The target is an adhesin from Oxalicibacterium, possibly a single domain of it: MFKYLMAIPASLALLATMPAQASDITVICNVQQTTDGKPQASFKRRYEIDLEPRYFKTSVDTGKGFLGEQEGFPQDINASRIVFVDDGEIMQYYDRSNGEYFYQDVSANIEATGTCTEKTAAPKPDAVKPLPARE

The starting nanobody, numbered sequentially along its chain, is: QVQLVESGGGLVQAGGSLRLSCAASGSTFGIYLSGWYRQAPGKQRELVAAIASNGGTNYADSVKGRFTLSRDNAKNTVYLQMNSLKPEDTAVYYCNVKDRYDYWGQGTQVTVSS

Here is the predicted structure of the unmutated complex.
Amino acid sequence: MFKYLMAIPASLALLATMPAQASDITVICNVQQTTDGKPQASFKRRYEIDLEPRYFKTSVDTGKGFLGEQEGFPQDINASRIVFVDDGEIMQYYDRSNGEYFYQDVSANIEATGTCTEKTAAPKPDAVKPLPARE
Amino acid sequence: QVQLVESGGGLVQAGGSLRLSCAASGSTFGIYLSGWYRQAPGKQRELVAAIASNGGTNYADSVKGRFTLSRDNAKNTVYLQMNSLKPEDTAVYYCNVKDRYDYWGQGTQVTVSS
């Protein structure tokens, strides 16, 4: 009986209802990059971040929508910053206290800065799980 | 929906090893993060280890170097190899996977005697 509710064929509305990735934080940054000191075309970078366990996805939009999705684990999350990479050659972070994005690759002579907008999602609902022991 | 079946827990002496398994079934296509949490009596549930779709791993500091998380994609199964076990590792271990939702296994008891 209830299987008919899953078969509702509002196909155009179903495209609008593609599953949203329920991350804790979504960040979209307007990024300006320089390579060898020369300005490059600006682009947008999106992060979808879970705080516990820490995890992120990131993609870029150069005019054709967000593409090139990559994932990883932030190296550190502290009071102001989500540090994606800090290995002495590459530094990449988002600062929640001021909305700023920073990226540097020393060996490639690349630097990027950006201003970001953050949206905090409602807590993700858990799937049905066994009840805790009630004894 | 995703169903999780855990196995491999038990009683072991300090310094010993155990290997936990978590097999996922059902609608597993959207899973992007899999791992293990643990909860000792009277304590909050804590992350032990997580593995992402690209094979990257994240470990709690208390288990780094002793525990190894791996995945068999053909079997939709993640494994937690636990070496050099300590009494502090005594807990119920829960498998967790994430897609749009969090899914949890029923838990498997690990007891490390001194």

All structures and changes in binding described here come from computer prediction, with nothing measured at the bench.

What happens with D102N, in the binder's CDR3? The candidate is predicted to bind more tightly and becomes the running best. The aspartate sits near the target's D126, so a neutral amide probably relieves repulsion. N102 rests against the target's K124 and D126, keeps its backbone hydrogen bond to A127 and adds one to P125. The binder's D99 and W104 also gain hydrogen bonds, to K124 and D126 respectively.

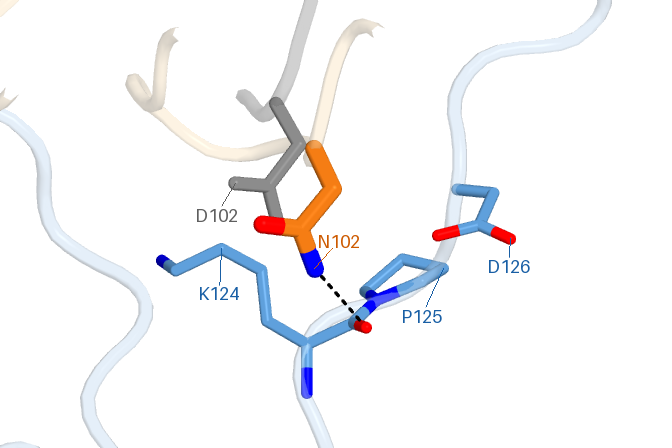
D102N near the target's K124, P125 and D126, with the old side chain gray, the new one orange and target residues blue. Dashes in these pictures mark polar contacts in a single prediction; the text follows the consensus of the predictions, so the two can differ.

How does L33M, in CDR1, fare? Predicted affinity falls sharply. Leucine lies against the target's Y55 and F73, whereas the methionine candidate cannot be placed reliably. Both side chains are hydrophobic, which suggests that these rings need leucine's particular shape.

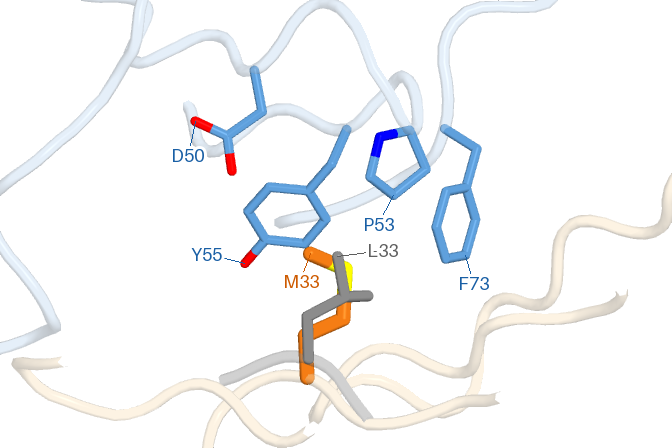
L33M laid onto the earlier pose, with the target's D50, P53, Y55 and F73.

What about G30S, also in CDR1? It scores below the running best. Glycine only grazes the target's A20, and serine makes no lasting contact. So small a difference in contacts does not explain the loss.

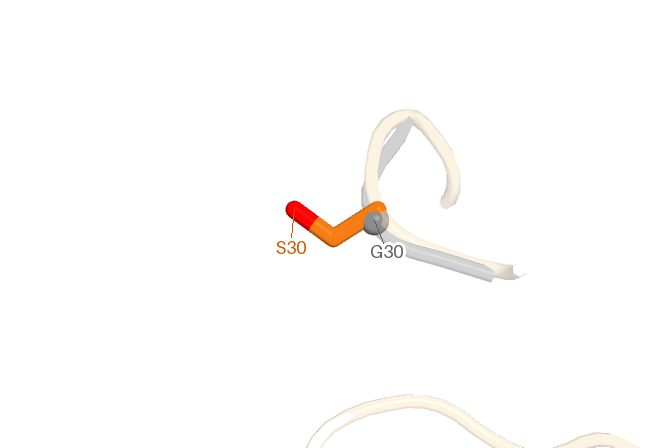
G30S with the old binder laid onto the new pose and no target residue near enough to draw.

Where does G30Y/R100N/Y103F, spanning CDR1 and CDR3, land? It comes out far behind in the prediction, with no dependable binding arrangement. In the running best, G30 and R100 merely brush the target, while Y103 leans on the target's A127. Added bulk, a lost charge and a lost hydroxyl arrive together, so none can be singled out.

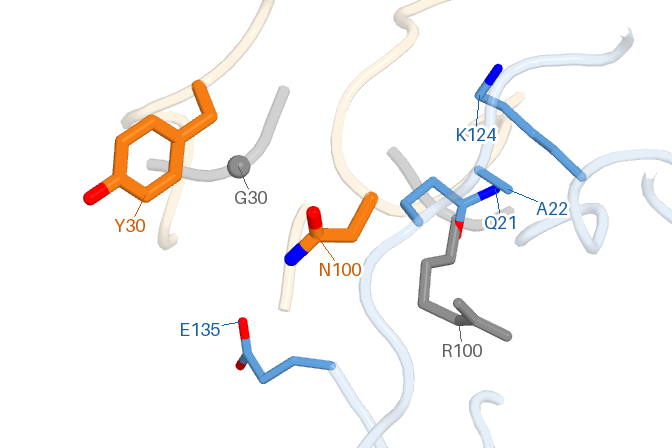
R100N and G30Y with the target's Q21, A22, K124 and E135.

And F29S/S53R/Y101M, with a replacement in each CDR? Predicted affinity rises, and all three are carried forward. Position 29 has no persistent contact before or after. R53 keeps serine's backbone hydrogen bond to the target's E71, and its positive charge may suit that acidic neighbor, though no salt bridge appears. M101 retains tyrosine's contacts with the target's P125 and A127 but leaves D126, which gains a hydrogen bond from the binder's N102. The credit belongs to the set as a whole.

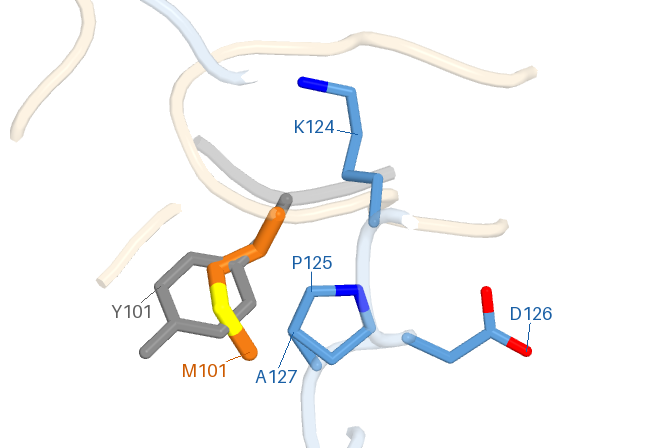
Y101M beside the target's K124, P125, D126 and A127.

What does G30Y do alone? Predicted binding is essentially unchanged, so the running best stays. Where glycine skims the target's Q21, tyrosine reaches P19, but the binder's A50 loses touch with the target's F73. The gain and loss may cancel, and there is apparently room for a ring here.

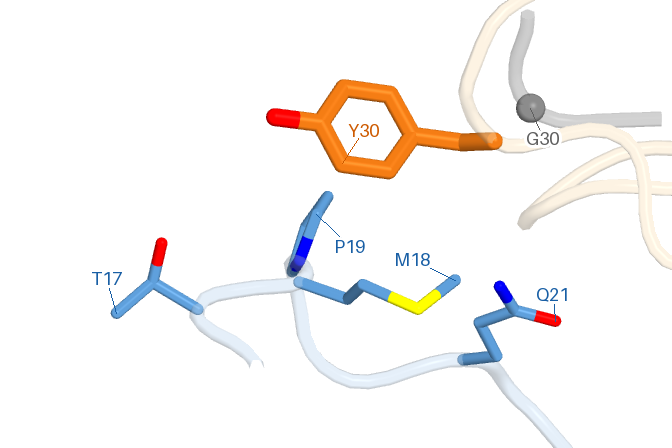
G30Y with the target's T17, M18, P19 and Q21.

How about Y32S/L33I/K98D, in CDR1 and CDR3? The combination is computed to be strongly unfavorable, and its position on the target is uncertain. Serine lacks the reach of Y32, which touches the target's Q21 and Y55 and hydrogen-bonds to D50 and K124. Isoleucine reshapes the contact with Y55 and F73, and K98D reverses a charge beside the target's P53. Any of these could contribute.

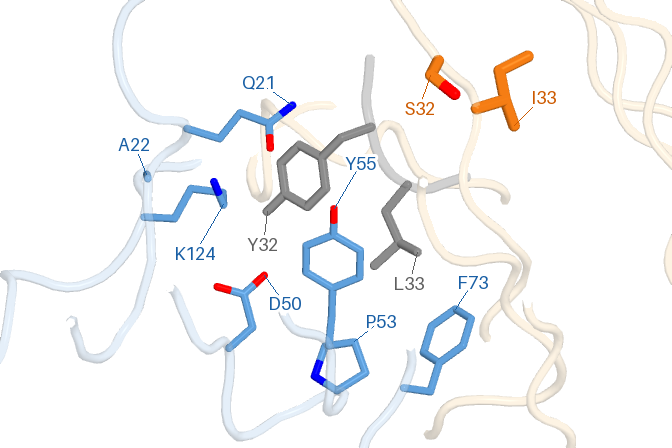
Y32S and L33I laid onto the earlier pose, with target residues including D50, Y55, F73 and K124.

What follows from N54R, in the binder's CDR2? The candidate is predicted to bind more weakly. Arginine keeps the close contact with the target's E71 and the hydrogen bond from its own backbone. However, asparagine's side-chain bond to the backbone of E71 gives way to one with the backbone of E69. The short amide's fit seems to matter more than a positive charge near these glutamates.

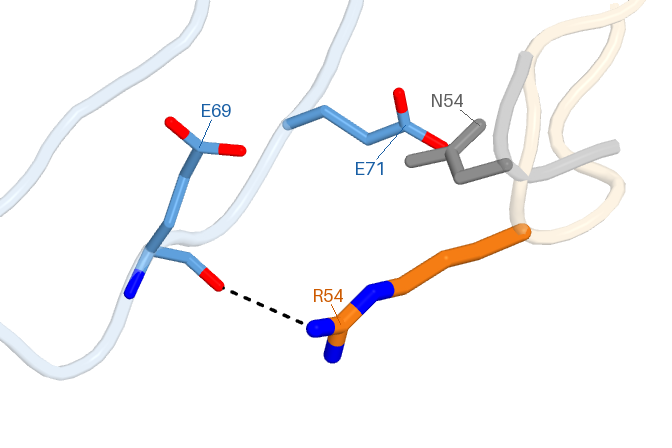
N54R beside the target's E69 and E71.

What of Y32Q/A52Y/M101K, spread over all three CDRs? It scores far below the running best, and no convincing complex emerges. Glutamine removes the binder's ring from the target's Y55, tyrosine may crowd the spot where alanine meets E71 and F73, and lysine brings charge to the nonpolar P125 and A127. Their separate effects are unknown.

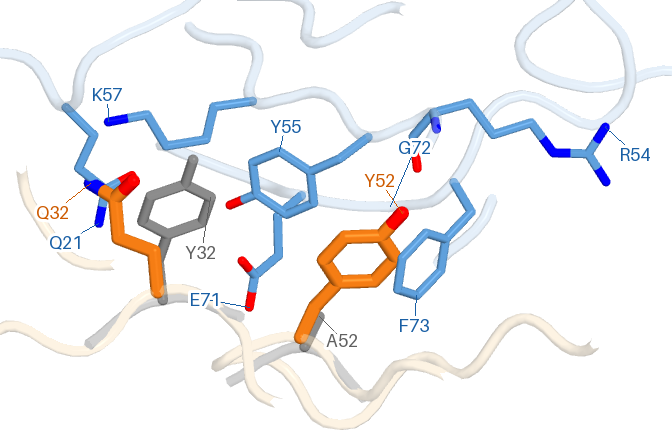
Y32Q and A52Y laid onto the earlier pose, with target residues including Q21, Y55, E71 and F73.

How does A52D/R53L/Y103R, in CDR2 and CDR3, compare? Predicted affinity drops steeply, with no trustworthy placement. Aspartate would put a negative charge by the target's E71 and F73, while leucine removes a positive one from the same area. Arginine replaces the ring resting on the target's A127. Repulsion from E71 is plausible, but this candidate does not isolate it.

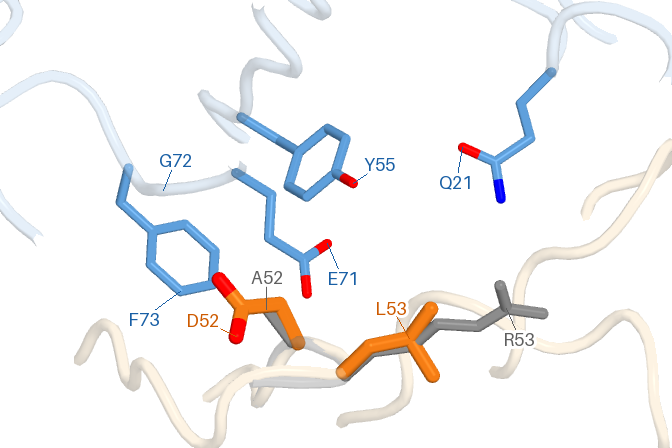
A52D and R53L laid onto the earlier pose, with target residues including Y55, E71 and F73.

What is the effect of R53K/N54K/D99L, again in CDR2 and CDR3? The prediction puts it far behind. All three positions keep their backbone hydrogen bonds, 53 and 54 to the target's E71 and 99 to K124. Like arginine before it, the binder's K54 trades the bond to E71's backbone for one to E69's, and A50 loses the target's F73. These modest shifts do not fully account for so large a fall.

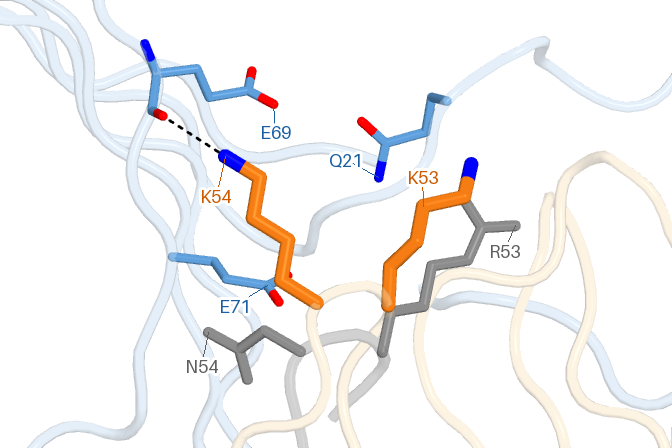
N54K and R53K with the target's Q21, E69 and E71.

What about N54S on its own? This replacement is computed to be unfavorable. Serine still touches the target's E71 and hydrogen-bonds to it, but no longer to its backbone. The binder's R53 picks up the target's M18, while A50 loses F73 and A52 loses E71. Longer and shorter side chains alike give up asparagine's bond to the E71 backbone, suggesting that it helps seat CDR2.

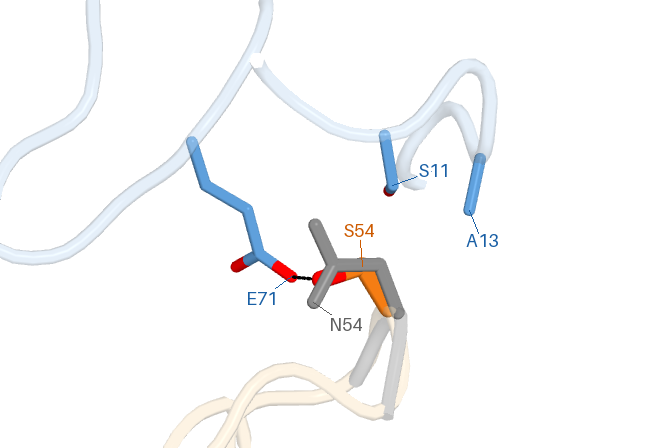
N54S with the old binder laid onto the new pose, showing the target's S11, A13 and E71.

Back in CDR1, what does L33P bring? The candidate is predicted to bind much more weakly, and its docking is unreliable. Proline constrains the backbone and probably cannot cover the target's Y55 and F73 as leucine does. As with methionine, being nonpolar appears insufficient.

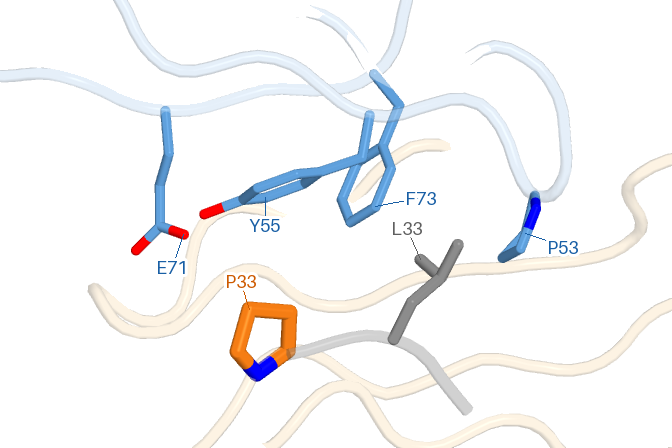
L33P with the target's P53, Y55, E71 and F73.

And G30P, in the same loop? It also scores far below the running best, without a credible bound arrangement. Glycine's faint contact with the target's Q21 is little to lose, and tyrosine is tolerated here, so proline's rigid backbone is a likelier cause than its size.

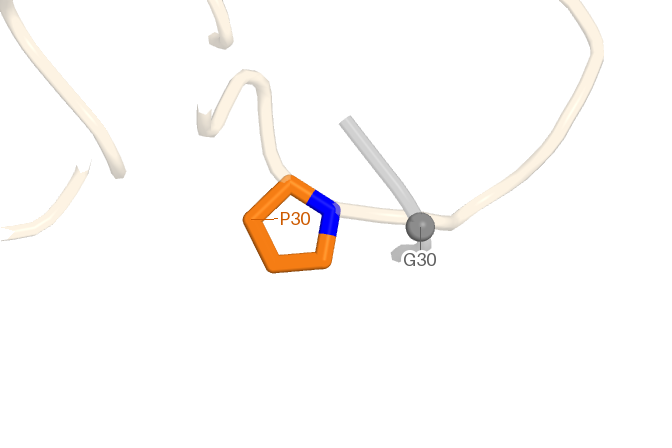
G30P laid onto the earlier pose, with no target residue near enough to draw.

Where does L33I/A52F/N54T, in CDR1 and CDR2, stand? Computed affinity falls a long way, and the binder's placement is unresolved. Isoleucine moves the branch point next to the target's Y55 and F73, phenylalanine adds bulk by E71 and F73, and threonine removes the amide that bonds to E71's backbone. Neighboring contacts are disturbed together, so the blame cannot be divided.

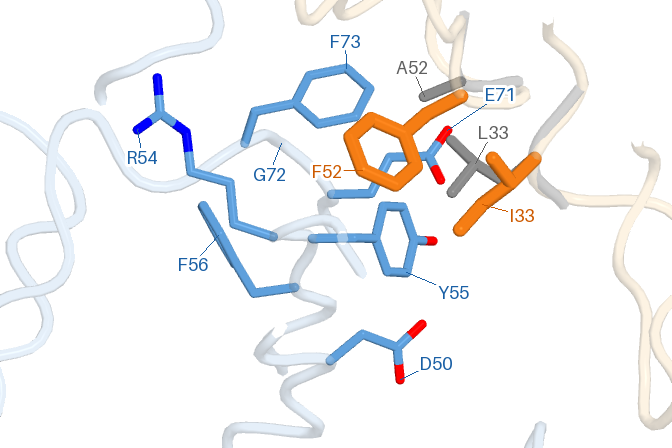
A52F and L33I laid onto the earlier pose, with target residues including Y55, E71 and F73.

What does N58L do in CDR2? It comes out ahead in the prediction and becomes the running best. Asparagine touches only the target's F73, while leucine reaches both F73 and the target's R54. A hydrophobic side chain probably suits that ring and the arginine's carbon stem better. The gain comes despite the binder's Y37 leaving the target's P53, A52 leaving E71, and N102 losing its hydrogen bond to D126.

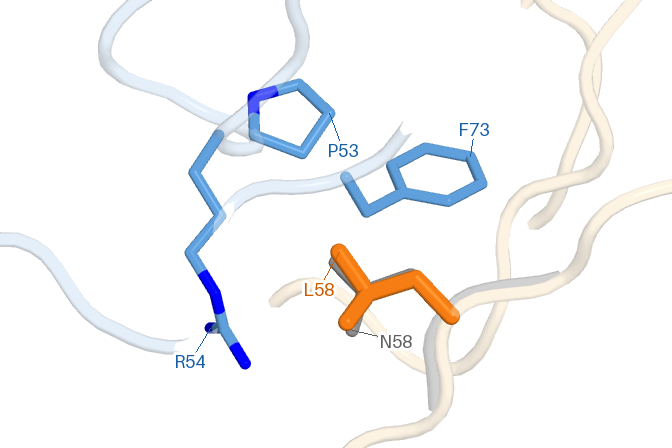
N58L against the target's P53, R54 and F73.

What happens with Y32F, in CDR1? Predicted affinity falls. Phenylalanine still lies against the target's Y55 and touches K124, but tyrosine's hydrogen bonds to D50 and K124 disappear, as does its contact with Q21. The binder's D99 also loses its backbone bond to K124. Since only a hydroxyl is removed, that group likely helps organize this polar cluster.

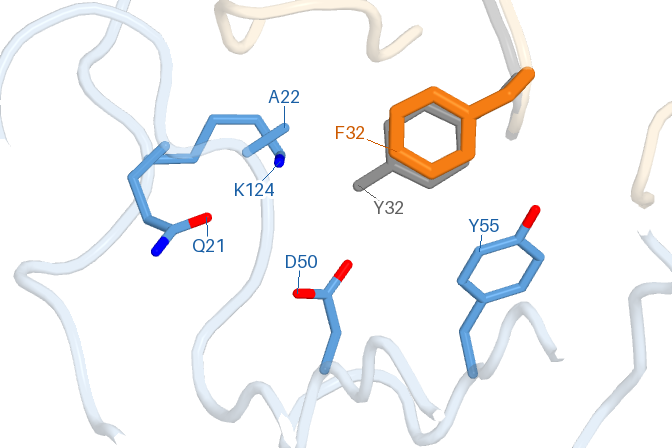
Y32F with the target's Q21, A22, D50, Y55 and K124.

The best design overall carries F29S/S53R/N58L/Y101M/D102N and is predicted to bind much more tightly than the start, with a confidently modelled interface: QVQLVESGGGLVQAGGSLRLSCAASGSTSGIYLSGWYRQAPGKQRELVAAIARNGGTLYADSVKGRFTLSRDNAKNTVYLQMNSLKPEDTAVYYCNVKDRMNYWGQGTQVTVSS

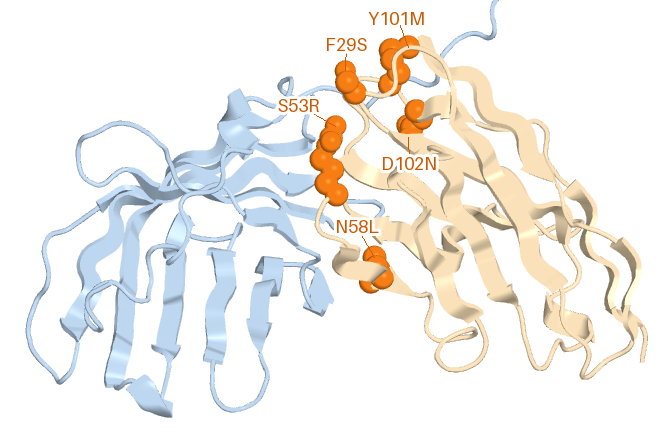
The final complex, with the target pale blue, the binder pale orange and side chains that differ from the start as orange spheres.

So what does this target want from a binder? The predictions favor well-fitted hydrophobic side chains on the patch formed by its P53, Y55 and F73. The binder supplies leucines at 33 and 58, supported by L47, K98 and the small alanines at 50 and 52. Beside that patch, they favor tyrosine at 32, whose hydroxyl can bond to the target's D50 and K124, and asparagine at 54 for the backbone of E71. Along the target's stretch from K124 to A127, they favor neutral asparagine at binder position 102, with CDR3 backbone hydrogen bonds and contacts from M101, Y103 and W104. Binder residues S29, R53 and M101 are favored only as a group.

The predictions argue against a negative charge at binder position 102, methionine or proline at 33, serine or proline at 30, arginine or serine at 54, and losing the hydroxyl at 32. Bulky or acidic residues at 52 are also suspect, though they appear only alongside other replacements.